Minibinder against a Bacillales NAD(P)-dependent oxidoreductase: a walk through the mutations

The target is an NAD(P)-dependent oxidoreductase from Bacillales, and the sequence used may be only one domain of it.

Target sequence: MSLKGLSVSGRVRSDGIDYYATPNWATEELIKREKFEGLILEPCSGAGAISKVLEENGLDVISSDIRIDEHIYGEKGIDLLSIEETQAKNIITNPPFFMATESVEKSLDLIPDGGKVAMILKIQFLEGQKRYNFFQSTPLRRVYVFCKRVVFWNELLQVDDGNRSKHGGTICFAWYVWEKGYKGKPEIEWIL

Starting binder, 63 residues: MDDPYTTAERIRGYAYILKRFREYFRLYAETNPEKAEYYAKRERKYRKMYREALKEYREEKRQ

Every structure and every binding outcome described here was computed by a structure prediction model, not measured in a lab.

The first design carried two mutations, M1H and R12V. In the starting binder, M1 sits in the N-terminal loop and made only passing contact with the target's Q124, while R12, on helix 1, packed against the target's L6. Against the target, the M1H and R12V form is predicted to perform much worse than the running best, which was still the starting binder. The model found no placement it could trust, so there are no new contacts to read. Valine is shorter than arginine and has no charge, which may have weakened the hold on L6, but the two mutations came together and can't be separated.

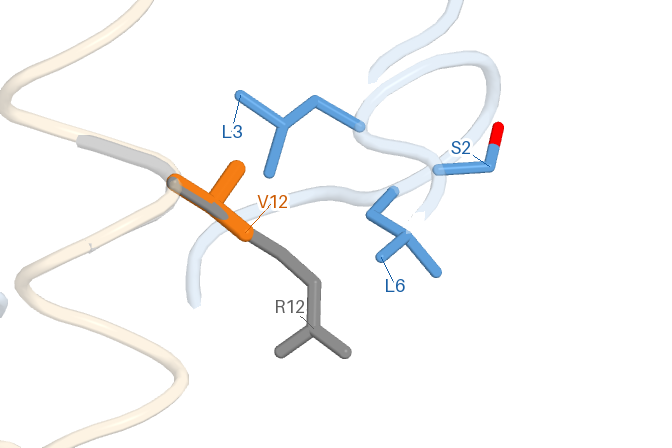
R12V on the binder, new side chain in orange and old one in gray, laid onto the earlier design's pose, with target residues S2, L3 and L6 in blue. Dashes in these pictures mark polar contacts in a single prediction; some don't hold up in repeat predictions, and the text doesn't count them.

Next came Y46S, on helix 2. The binder's Y46 hydrogen-bonded to the target's D79 and packed against D79 and M99. If Y46S were made, binding to the target would probably be badly compromised, according to the prediction. The modelled complex no longer had a dependable pose. This was a single mutation, so the loss belongs to it. The likely reason is size: serine keeps a hydroxyl but has no aromatic ring to cover M99.

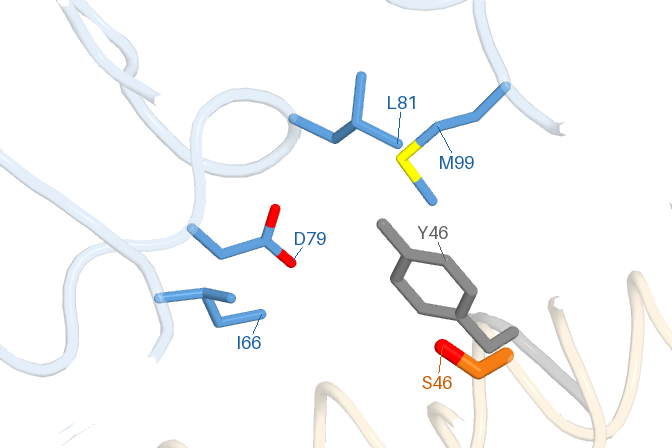
Y46S on the binder, with target residues I66, D79, L81 and M99.

Still working from the starting binder, the next design paired Y46F with M49R. Y46 had the D79 and M99 contacts just described, and M49, also on helix 2, lightly brushed the target's L81. Status of Y46F with M49R: predicted affinity much diminished versus the running best. Again the model gave no reliable pose. Phenylalanine keeps the ring but loses the hydroxyl that bonded to D79, and arginine puts a charge near a greasy leucine. Either could be to blame, and this design doesn't say which.

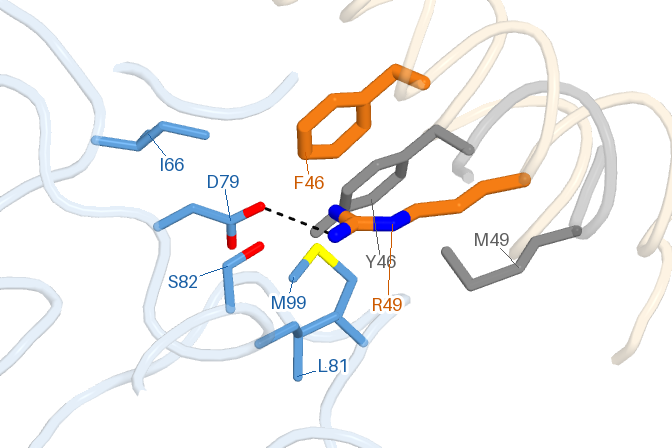
Y46F and M49R on the binder, with target residues I66, D79, L81, S82 and M99.

The following design had D2G in the N-terminal loop and G13D on helix 1. The binder's D2 had no lasting contact with the target, and G13 just grazed the target's F98. Carrying D2G and G13D, the binder is predicted to form an interaction with the target that is much weaker than that of the running best. No trustworthy pose came out, so the contacts can't explain the drop. One possibility is that G13D set a negative charge beside the nonpolar ring of F98, but D2G was there too.

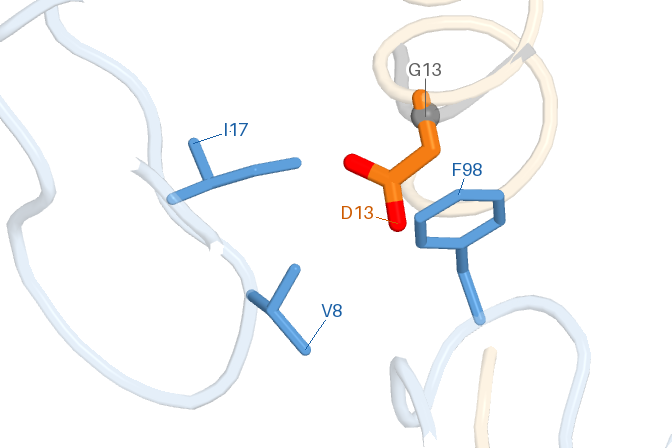
G13D on the binder, laid onto the earlier design's pose, with target residues V8, I17 and F98.

F21K was tried alone. The binder's F21, on helix 1, packed against the target's I66 and D79. Against the target, the F21K form is predicted to perform much worse than the running best. The model could not place the complex with confidence. Lysine could in principle have paired with the acidic D79, but it gives up the aromatic surface that lay against I66. A charged side chain next to isoleucine is a plausible cause of the loss.

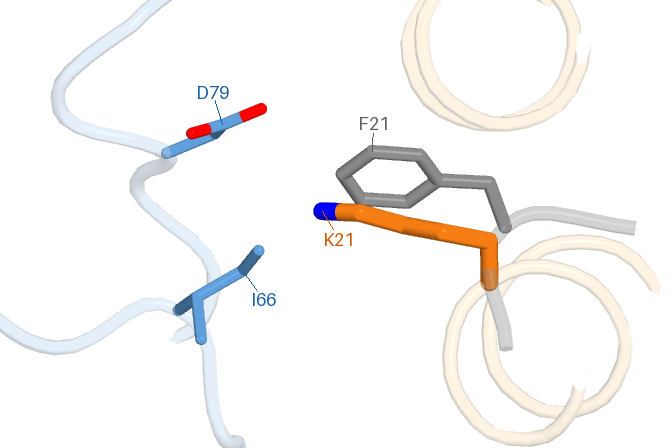
F21K on the binder, with target residues I66 and D79.

Then P4L and Y24F were made together. The binder's P4, in the N-terminal loop, packed on the target's K122. Y24, on helix 1, packed on the target's I68 and hydrogen-bonded to its backbone. If P4L and Y24F were made, binding would probably be compromised, the model predicts, though less severely than in the designs above. The binder took up a different pose. L4 packed on the target's Q124, F125 and R131, and its own backbone hydrogen-bonded to K122. F24 packed on I66 and G77 instead of I68. Phenylalanine can't replace the tyrosine's hydrogen bond, which may be part of the cost, but the shared change leaves that open.

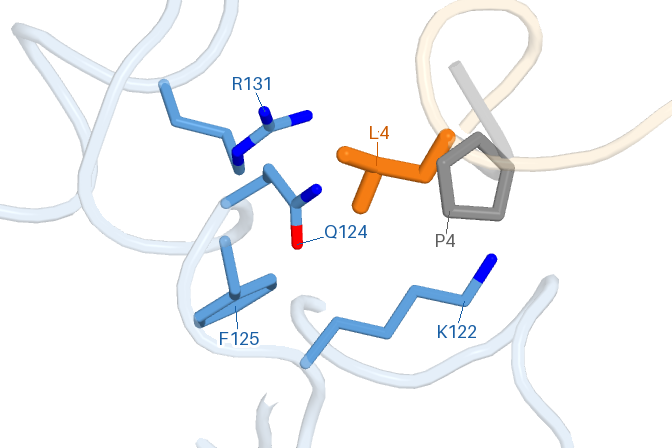
P4L on the binder, with target residues K122, Q124, F125 and R131.

R42L came next, on helix 2. The binder's R42 formed a salt bridge with the target's D79 and packed on D79 and S82. Status of R42L: predicted affinity diminished versus the running best. L42 packed on I66 and D79, with no charge to offer D79. The pose shifted as well: the binder's Y38 lost its contacts with S82 and packed on G77, and F21 came off D79. Meanwhile R10 gained a salt bridge with the target's E102, and Y14 packed on M99. The shift may have cost as much as the lost charge pair.

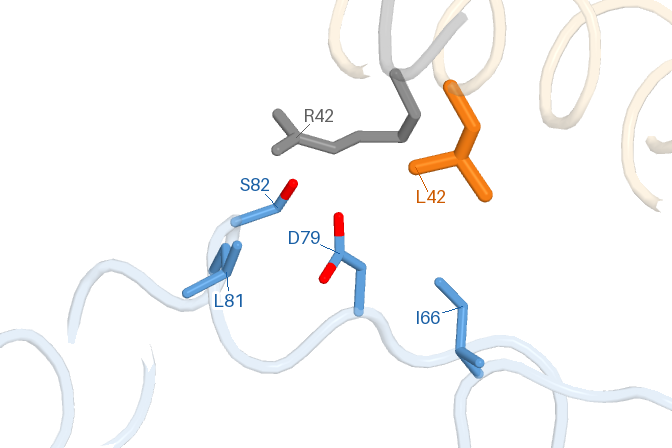
R42L on the binder, with target residues I66, D79, L81 and S82.

E56D was a small mutation near the end of helix 2. The binder's E56 packed on the target's K130 and formed a salt bridge with it. Carrying E56D, the binder is predicted to form an interaction with the target that roughly matches that of the running best, so the running best stayed as it was. D56 had no lasting contact with the target. Aspartate has the same charge on a shorter side chain, which probably left it short of K130. Elsewhere R10 gained a salt bridge with E102 and M49 packed on L81, which may have made up the difference.

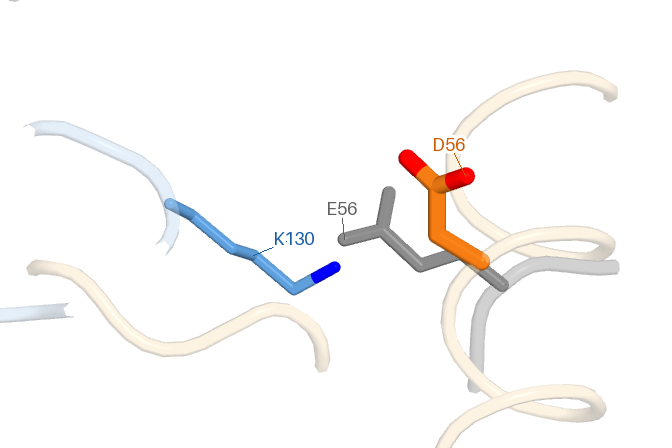
E56D on the binder, with target residue K130.

P4Q and Y46L were then combined. P4 packed on the target's K122, and Y46 held D79 and M99 as before. Against the target, the P4Q and Y46L form is predicted to perform much worse than the running best. There was no dependable pose to inspect. Leucine is nonpolar like part of the tyrosine, but it has neither the ring nor the hydroxyl, so it may not fill both roles. The share owed to P4Q is unknown.

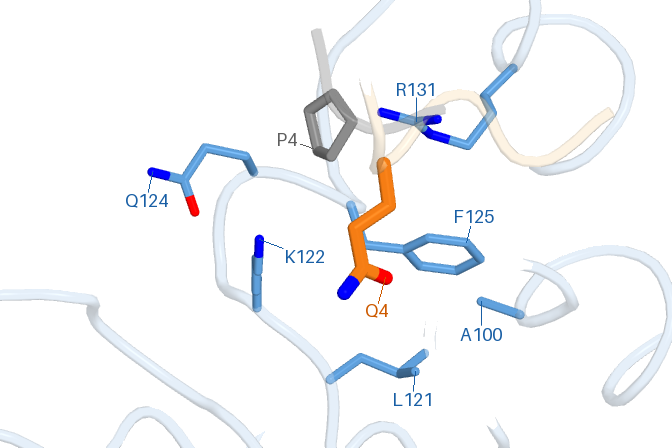
P4Q on the binder, with target residues A100, L121, K122, Q124, F125 and R131.

R42M went back to the arginine that paired with the target's D79 and packed on D79 and S82. If R42M were made, binding would probably be compromised, by the model's estimate. M42 still packed on D79, but the salt bridge was gone and the pose shifted. As with R42L, Y38 lost S82 and F21 lost D79, while R10 picked up E102, this time with a hydrogen bond to the backbone of F98 too. Y28 also packed on I68. Two uncharged side chains at position 42 had now given a shifted pose and a weaker prediction, so the rearrangement may well be part of the cost.

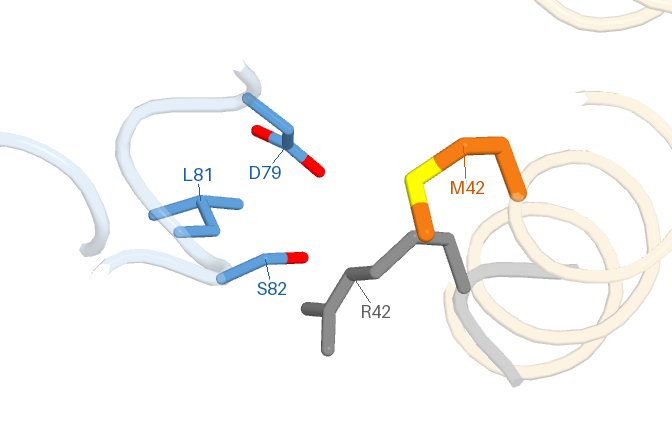
R42M on the binder, with target residues D79, L81 and S82.

Y38K followed, on helix 2. The binder's Y38 hydrogen-bonded to the backbone of the target's D79 and to S82, and packed on S82. Status of Y38K: predicted affinity much diminished versus the running best. K38 had no lasting contact with the target, and the pose shifted. Y39 lost its hydrogen bond to the backbone of G77, R42 lost its salt bridge with D79, and F21 came off D79. R10 gained E102 and the backbone of F98, and Y28 gained I68, but these did not rescue the design. Lysine lacks the aromatic ring and hydroxyl, which probably explains the lost contacts at 38.

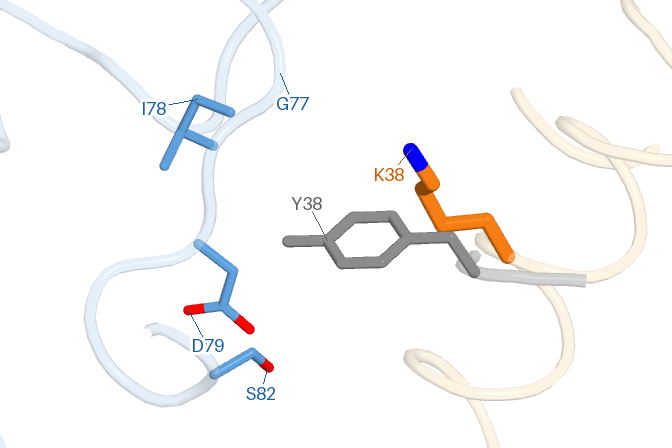
Y38K on the binder, with target residues G77, I78, D79 and S82.

Y14F removed a single hydroxyl on helix 1. The binder's Y14 packed on the target's F98 and hydrogen-bonded to E102. Carrying Y14F, the binder is predicted to form an interaction with the target that is stronger than that of the running best, so Y14F was carried forward. F14 kept its packing on F98, and R10 now formed a salt bridge with E102 and a hydrogen bond to the backbone of F98. Without the tyrosine's hydroxyl, E102 may be freer to pair with R10. That can't be the whole story, since R10 made the same contacts in weaker designs.

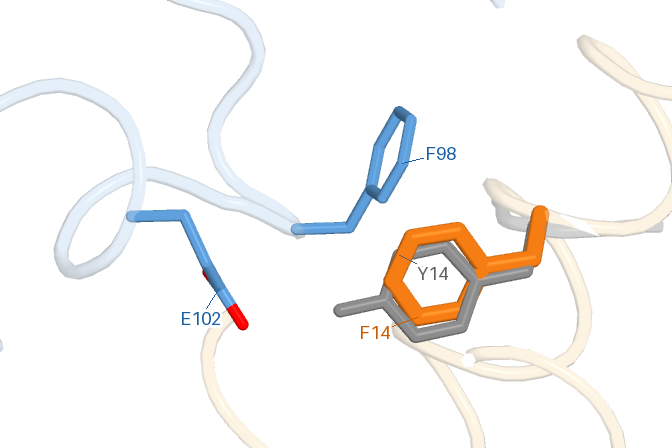
Y14F on the binder, with target residues F98 and E102.

With Y14F in place, Y16A and I17M were made together on helix 1. The binder's Y16 packed on the target's V12 and I17, and the binder's own I17 packed on the target's F98. Against the target, the Y16A and I17M form is predicted to perform better than the running best, so both mutations were carried forward. A16 still packed on the target's I17, while M17 packed on I66 as well as F98. Y39 also packed on G77, and F21 lost D79. Methionine's longer, flexible side chain may suit this nonpolar patch, but the gain belongs to the pair.

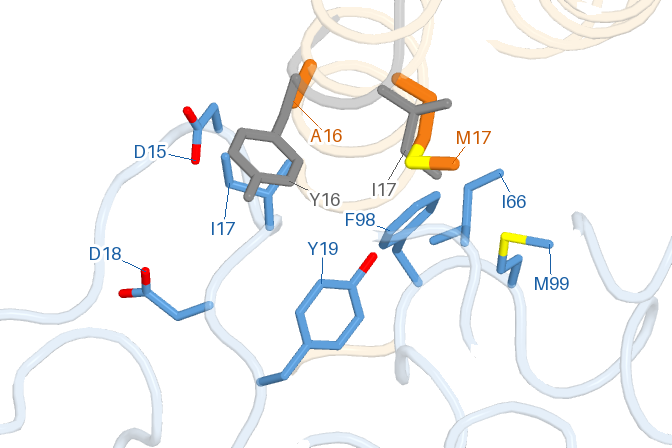
Y16A and I17M on the binder, with target residues D15, I17, D18, Y19, I66, F98 and M99.

Y39F was tried on that new background. The binder's Y39, on helix 2, packed on the target's G77 and hydrogen-bonded to its backbone. If Y39F were made, binding would probably be left about where it was, the model predicts, and the running best did not change. F39 kept the packing on G77 and lost the hydrogen bond. Here the ring seems to matter more than the hydroxyl.

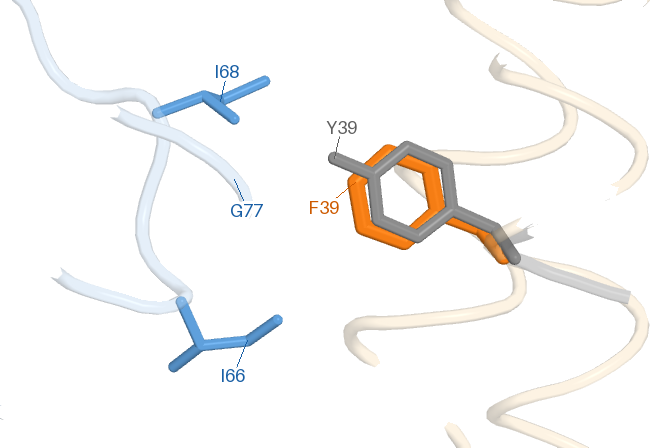
Y39F on the binder, with target residues I66, I68 and G77.

The next design again had Y39F, now with R42V. Y39 had the G77 contacts above, and R42 had its salt bridge with D79 and its packing on D79 and S82. Status of Y39F with R42V: predicted affinity about the same as the running best, which stayed in place. F39 packed on G77 and V42 on D79. Y38 lost its contacts with S82, while K45 packed on L81 and S82. Since Y39F alone was also neutral, R42V seems to add little penalty in this background. The salt bridge with D79 therefore looks helpful at most, not essential.

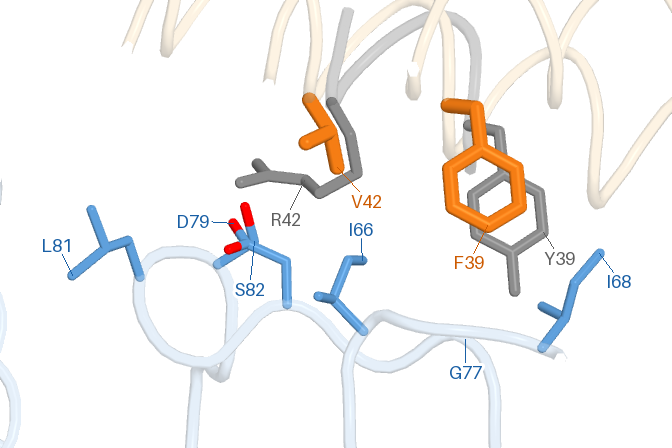
R42V and Y39F on the binder, with target residues I66, I68, G77, D79, L81 and S82.

Another design from the same running best joined Y38R and R42K. Y38 hydrogen-bonded to S82 and the backbone of D79 and packed on S82, and R42 paired with D79. Carrying Y38R and R42K, the binder is predicted to form an interaction with the target that is much weaker than that of the running best. R38 made no lasting contact, K42 packed on I66 and D79 without a salt bridge, and Y39 lost G77 altogether. New contacts from R20 to D18, Y28 to I68 and K45 to the backbone of L81 did not compensate. Like lysine, arginine at 38 lacks the tyrosine's ring and hydroxyl, though R42K may share the blame.

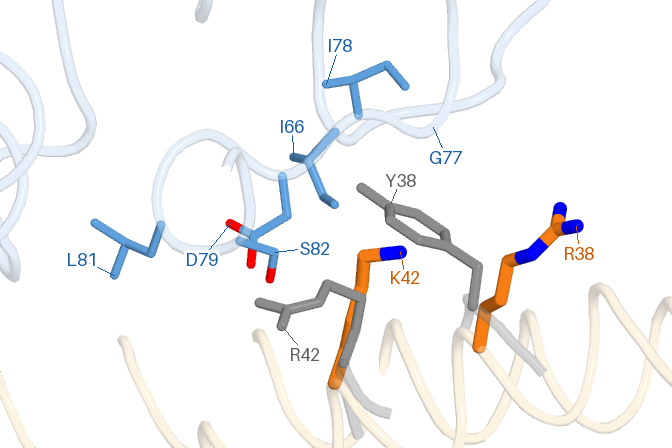
R42K and Y38R on the binder, with target residues I66, G77, I78, D79, L81 and S82.

The overall best is therefore the starting binder plus Y14F, Y16A and I17M. It is predicted to be far better than the start, with a confident modelled interface.

Final binder: MDDPYTTAERIRGFAAMLKRFREYFRLYAETNPEKAEYYAKRERKYRKMYREALKEYREEKRQ

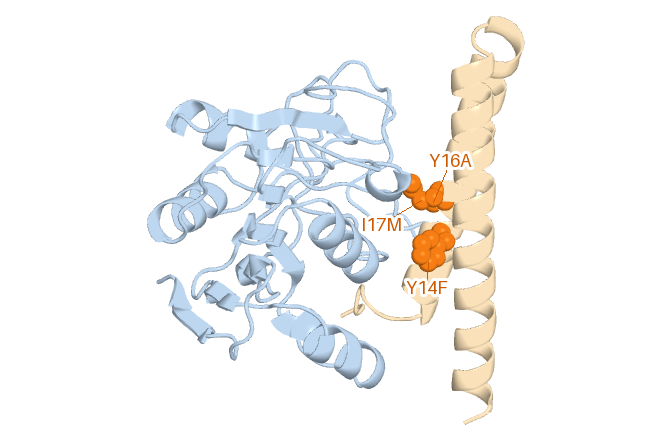
The whole final complex, target in pale blue and binder in pale orange, with the side chains that differ from the start as orange spheres.

So what does this target seem to want? These are the model's preferences, and whether any of these designs really binds is unknown. On helix 2, the predictions favor keeping tyrosine at 46, against D79, L81 and M99. Serine alone was heavily penalized there, and phenylalanine and leucine did just as badly, though each came with a second mutation. Keep tyrosine at 38 too, where it reaches S82 and the backbone of D79. Lysine alone failed badly in the model, and arginine did so alongside R42K. Position 39 needs an aromatic ring over G77, and tyrosine or phenylalanine will do. Arginine at 42 is the safe choice beside D79, but valine was tolerated in the later background. An acidic residue at 56 is fine in either length.

On helix 1, the predictions favor nonpolar side chains facing I66, F98 and M99: phenylalanine at 14, phenylalanine at 21, and methionine at 17 when paired with alanine at 16. Avoid lysine at 21. Y24 and P4 are best left alone, though they were only ever changed along with something else. Y5 and R10 make several contacts in the final model but were never mutated, so their importance is only inferred. The general lesson is to protect the aromatic side chains that touch the target, and to be wary of putting charge where the target is greasy.